# Mutating a minibinder against a DUF5655 domain-containing protein

The target is a bacterial DUF5655 domain-containing protein.

Target sequence: MALRDAVKTPAGARLFAEGLFEFLHGSGTLERKFNRWVEIVAELPRKQTRVLTWPLVTVFGFIAQPDTHMFLKPNVTRIAAREYGFEFAYRSRSSWETYASLLEFAVTVERDLRTWERAT

Starting binder sequence: MSFLSLFRLATKIKSRVKAKKKKSSGSKSKKLKKLIRFLSSLISMFSPSPKDILVAIELSSSDFFSIFLSQ

This is the structural model for those sequences.
């Protein structure tokens, strides 16, 4: 079943809407909310491939809350992390380990850039 | 901490590094060029293009996604 058909049903649309709302505004740890969100996205039919991708998993949080969520572009991020000397825990299968590592990389870069800015 | 503000910080620092490179020569200029390229790669990590977003959301034309994207 195509993703379009799954979200057109009342039940499918409700599941996605409630899942996204809980991911963005729900209580609990970010880890628990992220893992639940991945499960919800994984259950949705996808156009043509049915492969769960990092851009698909991360796009909704980034669009809705760009101040607290990041869009993961695997190739760009892996190159940047390697050049920076940051050990980015990348796995192609969507997991909290990778998303947490992405957020940690961003925090690390912010700290270093602000330190550099103050010293100059 | 806002990740969007990190994009702006990296862009600001890149501007400052470009100015230093313009006033430099030799091996210092080459090192600053490498730093500029690295900062550009970081900026790209923080700010996906509209195309990247559209490719990621290539789902049906469901109004459902539009409603949630507007929140």
């Amino acid at each position: 079943m195509a993703l379009r058909d799954a979200v057109k049903t009342p039940a499918g649309a409700r599941l996605f809407a409630e899942g996204l709302f809980e991911f963005l505004h729900g209580s609990g740890t970010l880890e628990r909310k992220f893992n639940r969100w991945v499960e919800i996205v994984a259950e949705l039919p996808r156009k043509q491939t049915r492969v769960l991708t990092w851009p698909l998993v991360t796009v909704f949080g980034f669009i809705a809350q760009p101040d607290t969520h990041m869009f993961l572009k695997p190739n760009v991020t892996r190159i940047a992390a390697r050049e920076y000397g940051f050990e980015f825990a990348y796995r192609s299968r969507s997991s909290w380990e990778t998303y947490a590592s992405l957020l940690e990389f961003a925090v690390t870069v912010e700290r270093d850039l602000r330190t550099w800015e103050r010293a100059t | 901490m806002s990740f969007l503000s990190l994009f702006r910080l990296a862009t600001k620092i890149k501007s400052r590094v470009k100015a230093k490179k313009k006033k430099s020569s030799g091996s210092k200029s080459k090192k600053l060029k490498k730093l500029i390229r690295f900062l550009s790669s970081l900026i790209s990590m923080f700010s996906p293009s509209p195309k990247d977003i559209l490719v990621a959301i290539e789902l049906s034309s469901s109004d459902f996604f539009s409603i949630f994207l507007s929140q």

All structures and binding changes described here are computed predictions, not measurements.

## The binder's helices and the target's nonpolar surface

The first mutant combines A10F and F65I. Binder A10, in helix 1, grazes target L113, while F65, in helix 4, has no steady contact. The pair appears to impair predicted binding, and the complex cannot be modelled with confidence. Position 10 may lack room for a ring, although F65I could also contribute.

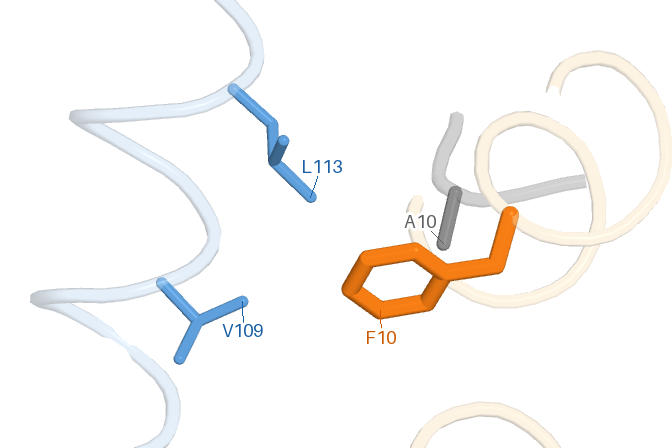
A10F near target V109 and L113, with the old side chain gray, the new one orange and target residues blue. The close-ups each come from a single predicted structure, whose polar contacts are dashed; a bond that most other predictions lack is treated as absent in the text.

In helix 2, L42F replaces a leucine resting on target V109, and M45I a methionine against target T77 and F105. Following these mutations, the complex shows greatly improved predicted binding, and both are carried forward. F42 reaches target F105, A106 and V109, while I45 makes only light contacts. The ring probably fills this nonpolar patch better, though neither mutation is tested alone.

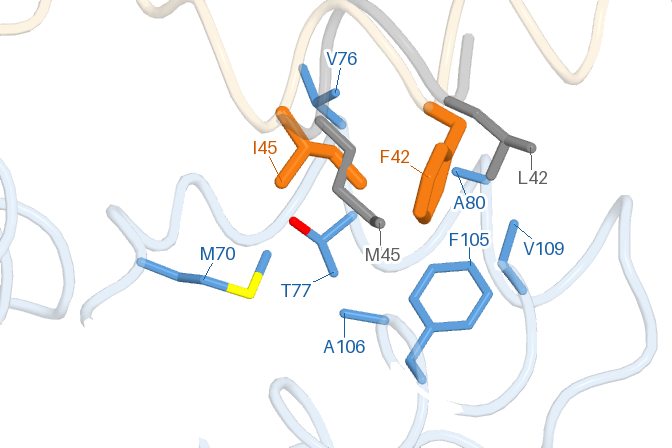
L42F and M45I with target M70, T77, F105, A106 and V109.

Next come I13A, P48L, S60A and D63E. Binder I13 lies on target L113 and W116, and the loop residue P48 on target F62 and F71. S60 brushes target L56, and D63 has no steady partner. This mutant is predicted to be much looser than the best design so far. The binder shifts, A13 loses target L113, and hydrogen bonds to target D67 and R114 disappear. L48 adds target V59 and I63, but apparently cannot compensate.

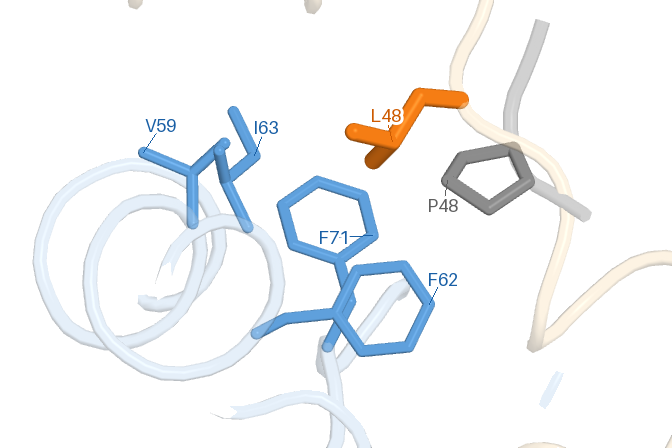
P48L with target V59, F62, I63 and F71.

Another mutant carries L9N, R16Y, F42Y and L59Q. Binder L9 covers target L113 and R114, R16 forms a salt bridge with target E117, F42 occupies its nonpolar patch, and L59 has no steady contact. Together the mutations appear to weaken modelled binding sharply. In a shifted pose, N9 loses contact and Y42 leaves the patch to hydrogen-bond with target E83. Y16 and Q59 also form hydrogen bonds, which probably cannot repay the lost nonpolar burial.

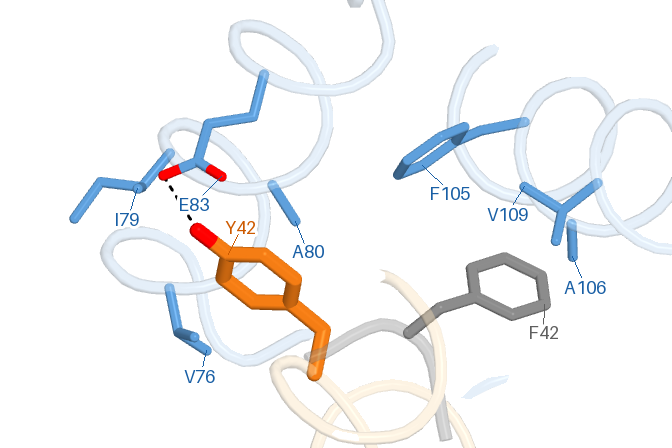
F42Y with target A80, E83, F105, A106 and V109.

## Helix 2 and the far end of helix 1

F46A removes a ring lying against target M70, and Q71M changes the binder's last residue, which has no steady partner. They yield a binder predicted to grip about as firmly as the best design so far, and are not kept. A46 just reaches target F62, while in a shifted pose binder L6 gains target V109. The ring seems dispensable, perhaps because other contacts adjust.

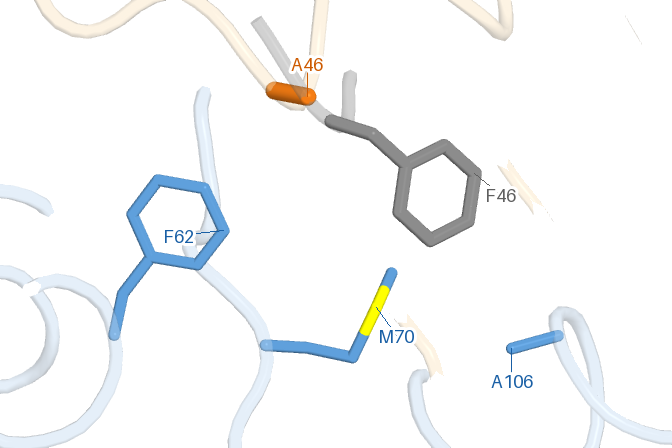
F46A with target F62, M70 and A106.

R16K alters the binder's salt bridge to target E117, and L39E replaces a helix 2 leucine touching target L113. The pair appears to impair predicted binding severely, leaving no reliable model of the complex. Lysine preserves the positive charge, so the likelier cause is glutamate, which is costly to bury against a leucine.

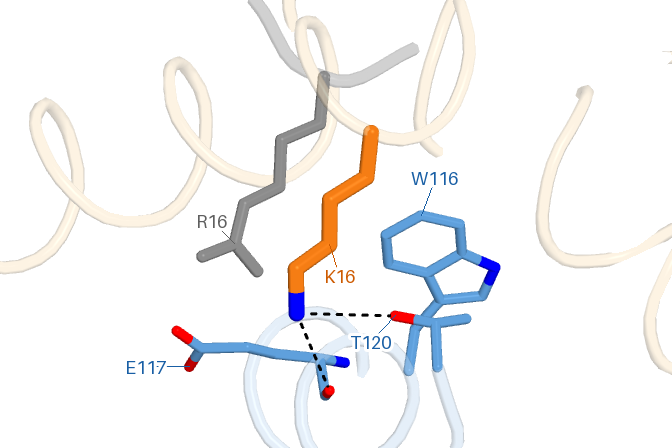
R16K near target W116, E117 and T120.

K20Y changes a binder residue skimming target T120, and F42M replaces the ring on target F105, A106 and V109. Following these mutations, the complex shows much weaker computed binding. Y20 finds no steady partner, M42 loses target A106, and binder R16 loses its salt bridge. A flexible methionine may fill the patch less well than a flat ring.

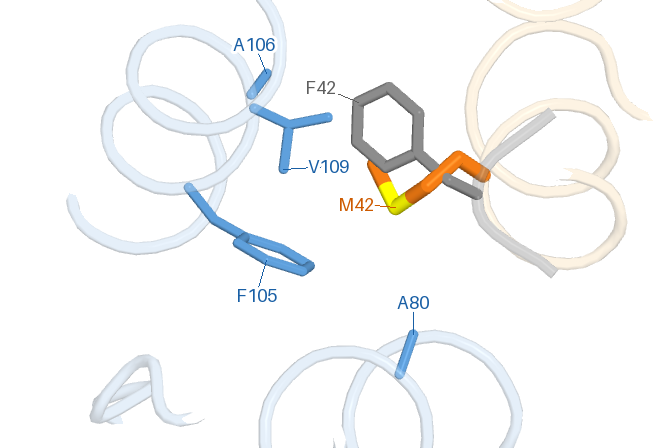
F42M with target A80, F105, A106 and V109.

## The N terminus and the contacts around target L113

The next mutant combines M1W, S2K, I13W and I45V. Binder M1 touches target V107 and E110, S2 hydrogen-bonds to target D67, I13 meets target L113 and W116, and I45 lightly touches the surface around target T77. It is predicted to be far looser than the best design so far. W1 trades target E110 for L103, K2 loses the hydrogen bond, and V45 rests on target T77. W13 adds target E117, but its bulk may explain why binder V17 loses target W116.

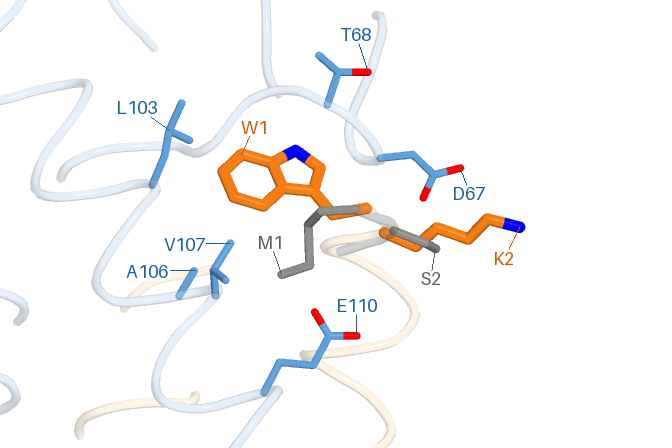
M1W and S2K with target D67, L103, V107 and E110.

M1Q, L35I, F42Q and I45V revisit three of these contact sites and also alter binder L35, which grazes target W116. The set appears to impair modelled binding greatly, and no dependable placement emerges. A polar glutamine in the nonpolar patch at position 42 is a plausible cause, but it is not isolated.

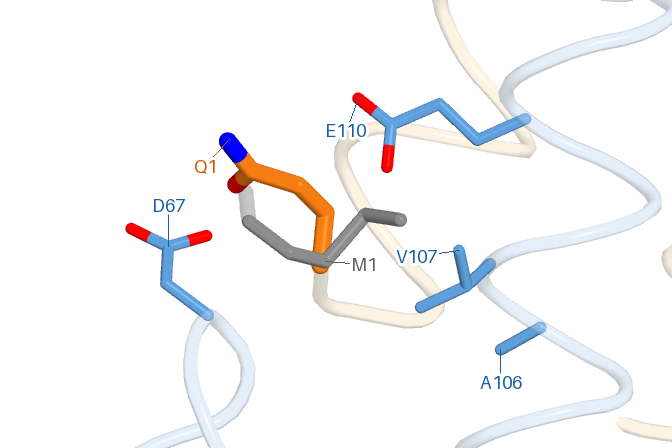
M1Q near target D67, A106, V107 and E110.

K12Q removes a charge paired with target E117, and L35G removes the side chain near target W116. They yield a binder predicted to grip much less firmly. Q12 only brushes target E117, and G35 has no steady contact. Beyond these modest losses, glycine may destabilize helix 2 by making its backbone more flexible.

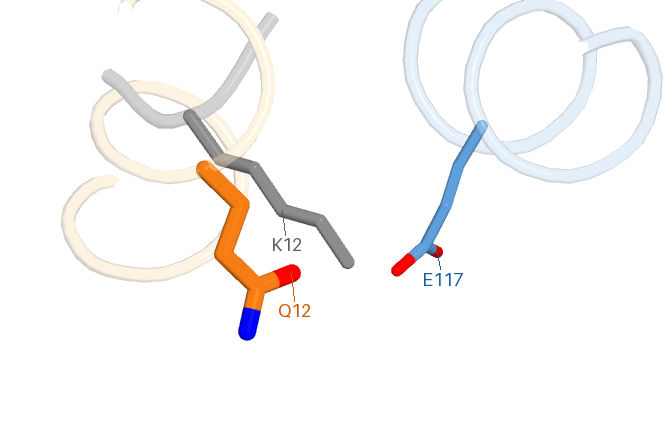
K12Q with target E117.

M1Y, A10W, I67Y and Q71M come next. Binder M1 lies on target V107 and E110, A10 is close to target L113, I67 touches target V7, and Q71 is unengaged. The mutations appear to reduce predicted binding drastically, and the binder's position becomes uncertain. This is the second such result with a ring at position 10, which suggests crowding there.

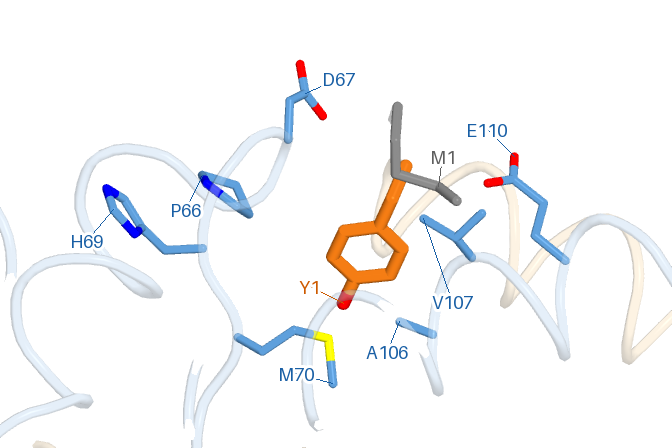
M1Y near target D67, M70, V107 and E110.

## The target's D67 loop and the surface near E83

One mutant combines L4I, F38L, P48L and L59M. Binder L4 forms a backbone hydrogen bond to target D67, and F38 spans target A80, Y84, F105 and V109. P48 sits on target F62 and F71, while L59 has no steady contact. Following these mutations, the complex shows impaired predicted binding. I4 bonds to target P66 instead, L48 keeps the proline's partners, and M59 reaches target L3 and R4. L38 touches only target E83, so losing the ring's broad coverage is a likely cost.

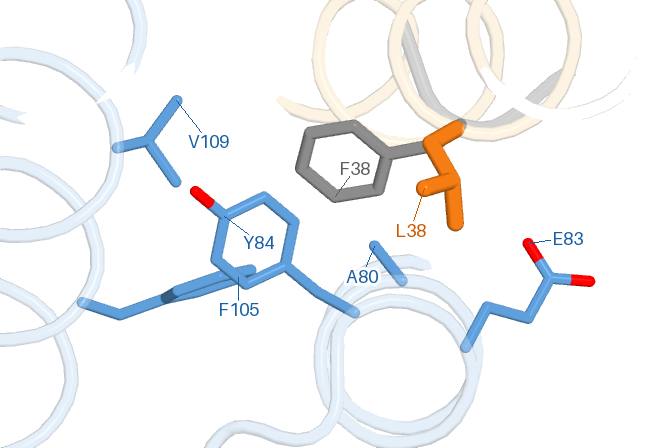
F38L with target A80, E83, Y84, F105 and V109.

L4I returns with S5N, L9A and I67K. Binder L4 meets target D67, S5 hydrogen-bonds to target R114, L9 covers target L113 and R114, and I67 touches target V7. The mutant is expected to be far looser than the best design so far. I4 loses its hydrogen bond, N5 and K67 have no steady partners, and A9 only skims target E117. Like asparagine earlier, alanine may be too short to cover target L113.

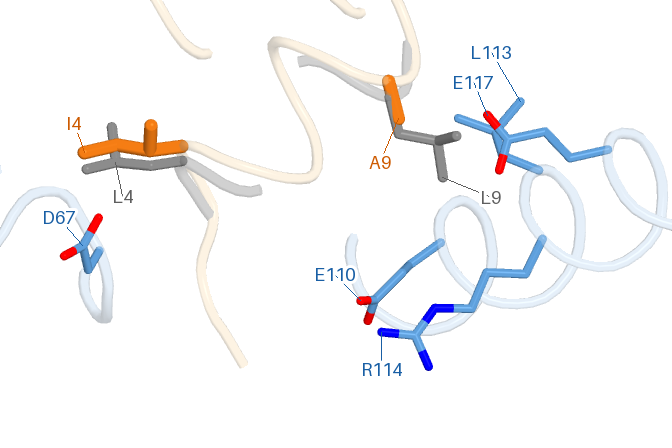
L9A and L4I with target D67, L113, R114 and E117.

F3Y modifies a ring nestled among target residues D67 to M70, L103 and A106. S41H enlarges a helix 2 serine that lightly touches target V76, A80 and E83. The pair appears to enhance modelled binding and is carried forward. The pose shifts, but Y3 keeps most of the old contacts. H41 lies against target V76, I79 and A80 and hydrogen-bonds to target E83. It probably supplies the gain by filling space that serine left open, although F3Y may contribute.

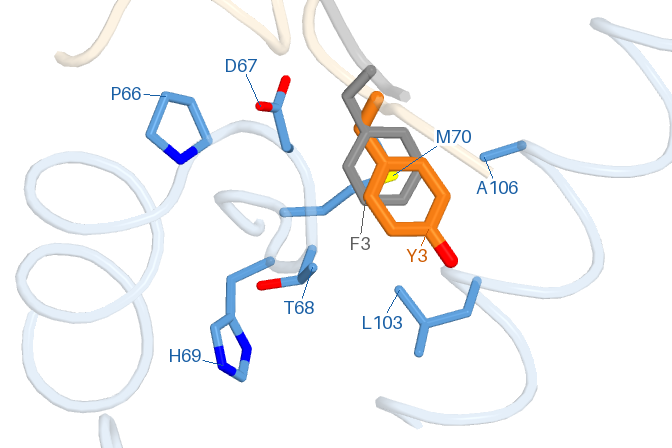
F3Y with target D67, T68, H69, M70, L103 and A106.

S2R, L4I, K12H and V55L follow. Binder S2 hydrogen-bonds to target D67, L4 bonds through its backbone to target P66, K12 pairs with target E117, and V55 grazes target L56. They yield a binder predicted to grip about as firmly, and the best design so far stands. R2 forms a salt bridge with target D67, I4 keeps its backbone bond, and L55 settles against target L56. These gains may offset the salt bridges to target E117 lost from binder positions 12 and 16.

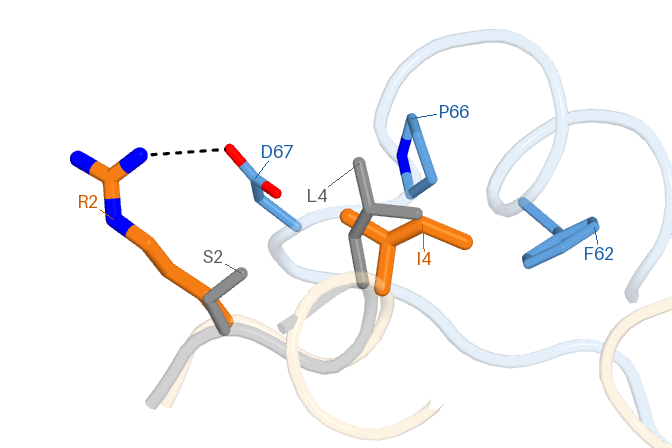
L4I and S2R with target F62, P66 and D67.

## The target's glutamates and the patch around V59

The next mutant carries L9R, R16K, R37K and A56V. Binder L9 lies on target L113 and R114, while R16 and R37 form salt bridges with target E117 and E83, respectively. A56 brushes target V59, F60 and I63. The set appears to improve predicted binding and is kept.

R9 still covers target L113 and bridges target E110 and E117, despite the nearby positive charge of target R114. V56 presses more fully on the alanine's partners. Both may help, outweighing the salt bridges lost at binder positions 12, 16 and 37. The tolerance of R16K here also points to L39E as the earlier problem.

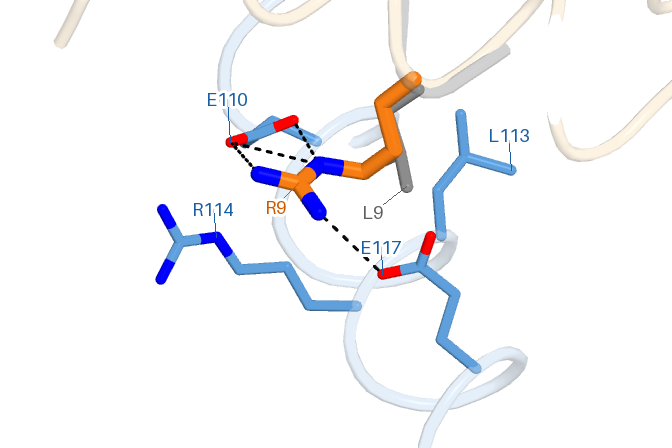
L9R with target E110, L113, R114 and E117.

V17A shortens a binder side chain touching target W116, and P48L again replaces the proline on target F62 and F71. Following these mutations, the complex shows weaker computed binding. A17 loses the tryptophan, while L48 adds target I63. That lost contact may matter, as may the loop's rigidity, since every mutant containing P48L fares worse.

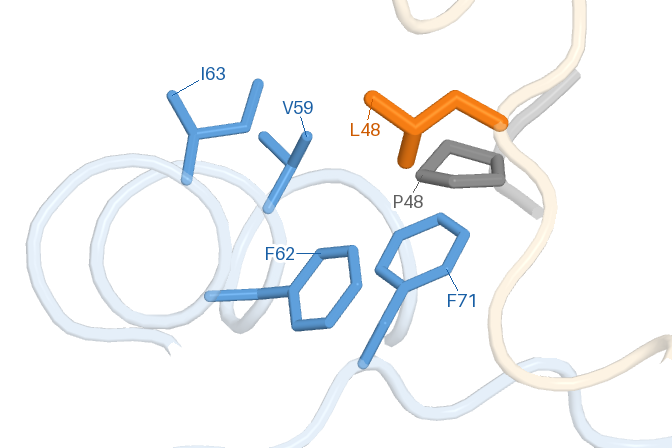
P48L with target V59, F62, I63 and F71.

S44A, V55L, S60A and F64A span helices 2 to 4. The backbone of binder S44 hydrogen-bonds to target K73, V55 touches target F60, S60 has no steady partner, and F64 lies on target F16, A17 and L20. This mutant is predicted to be tighter than the best design so far, and all four mutations are kept.

A44 retains the backbone bond, A60 stays unengaged, and L55 reaches target L3, P55, L56 and V59. A64 meets target V7 and A13, while binder F68 gains target L20. Helices 3 and 4 may fit better as a unit, since V55L earlier brought no net gain in different company.

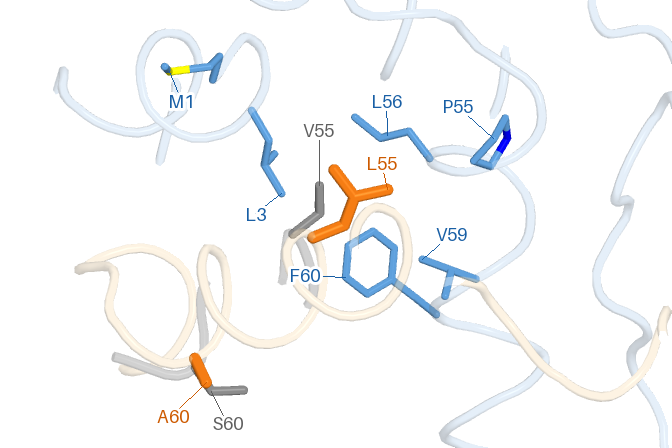
V55L and S60A with target L3, P55, L56, V59 and F60.

## What the target wants from a binder

This last mutant is the best overall, with a confidently modelled interface and far better predicted binding than the starting design.

Final binder sequence: MSYLSLFRRATKIKSKVKAKKKKSSGSKSKKLKKLIKFLSHFIAIFSPSPKDILLVIELASSDAFSIFLSQ

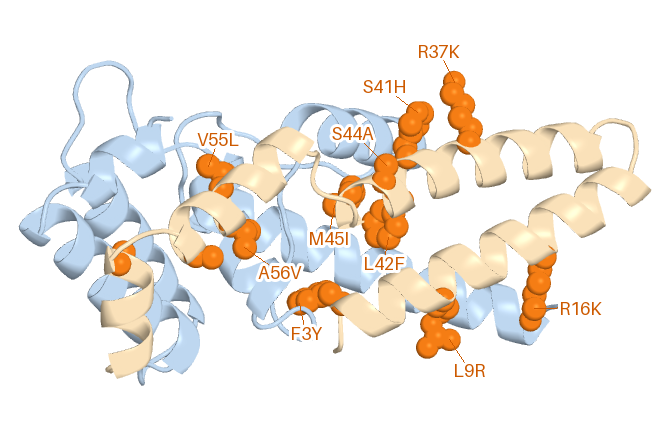
The whole final complex, with the target pale blue, the binder pale orange and side chains that differ from the start as orange spheres.

The predictions favor a nonpolar center, with binder F38 and F42 over target F105 and V109. Beside them, histidine at 41 suits target V76, I79 and A80 while hydrogen-bonding to target E83. An aromatic residue at binder position 3 fits between target M70 and L103, with nearby backbone bonds to target P66 and D67.

Along helix 1, the models favor a long side chain at 9, particularly an arginine that covers target L113 and reaches target E110 and E117. Binder I13, V17 and L35 supply aliphatic contacts to target W116. Elsewhere, the favored design keeps P48 against target F62 and F71, places L55 and V56 on target V59, and pairs a small residue at 64 with F68 on target L20.

The predictions argue against rings at binder position 10, short side chains at 9, glycine at 35, a negative charge at 39, and replacing F38, F42 or P48. Because every mutant combines several mutations, these preferences remain inferences. Overall, new polar contacts appear most useful when the nonpolar contacts beside them are preserved.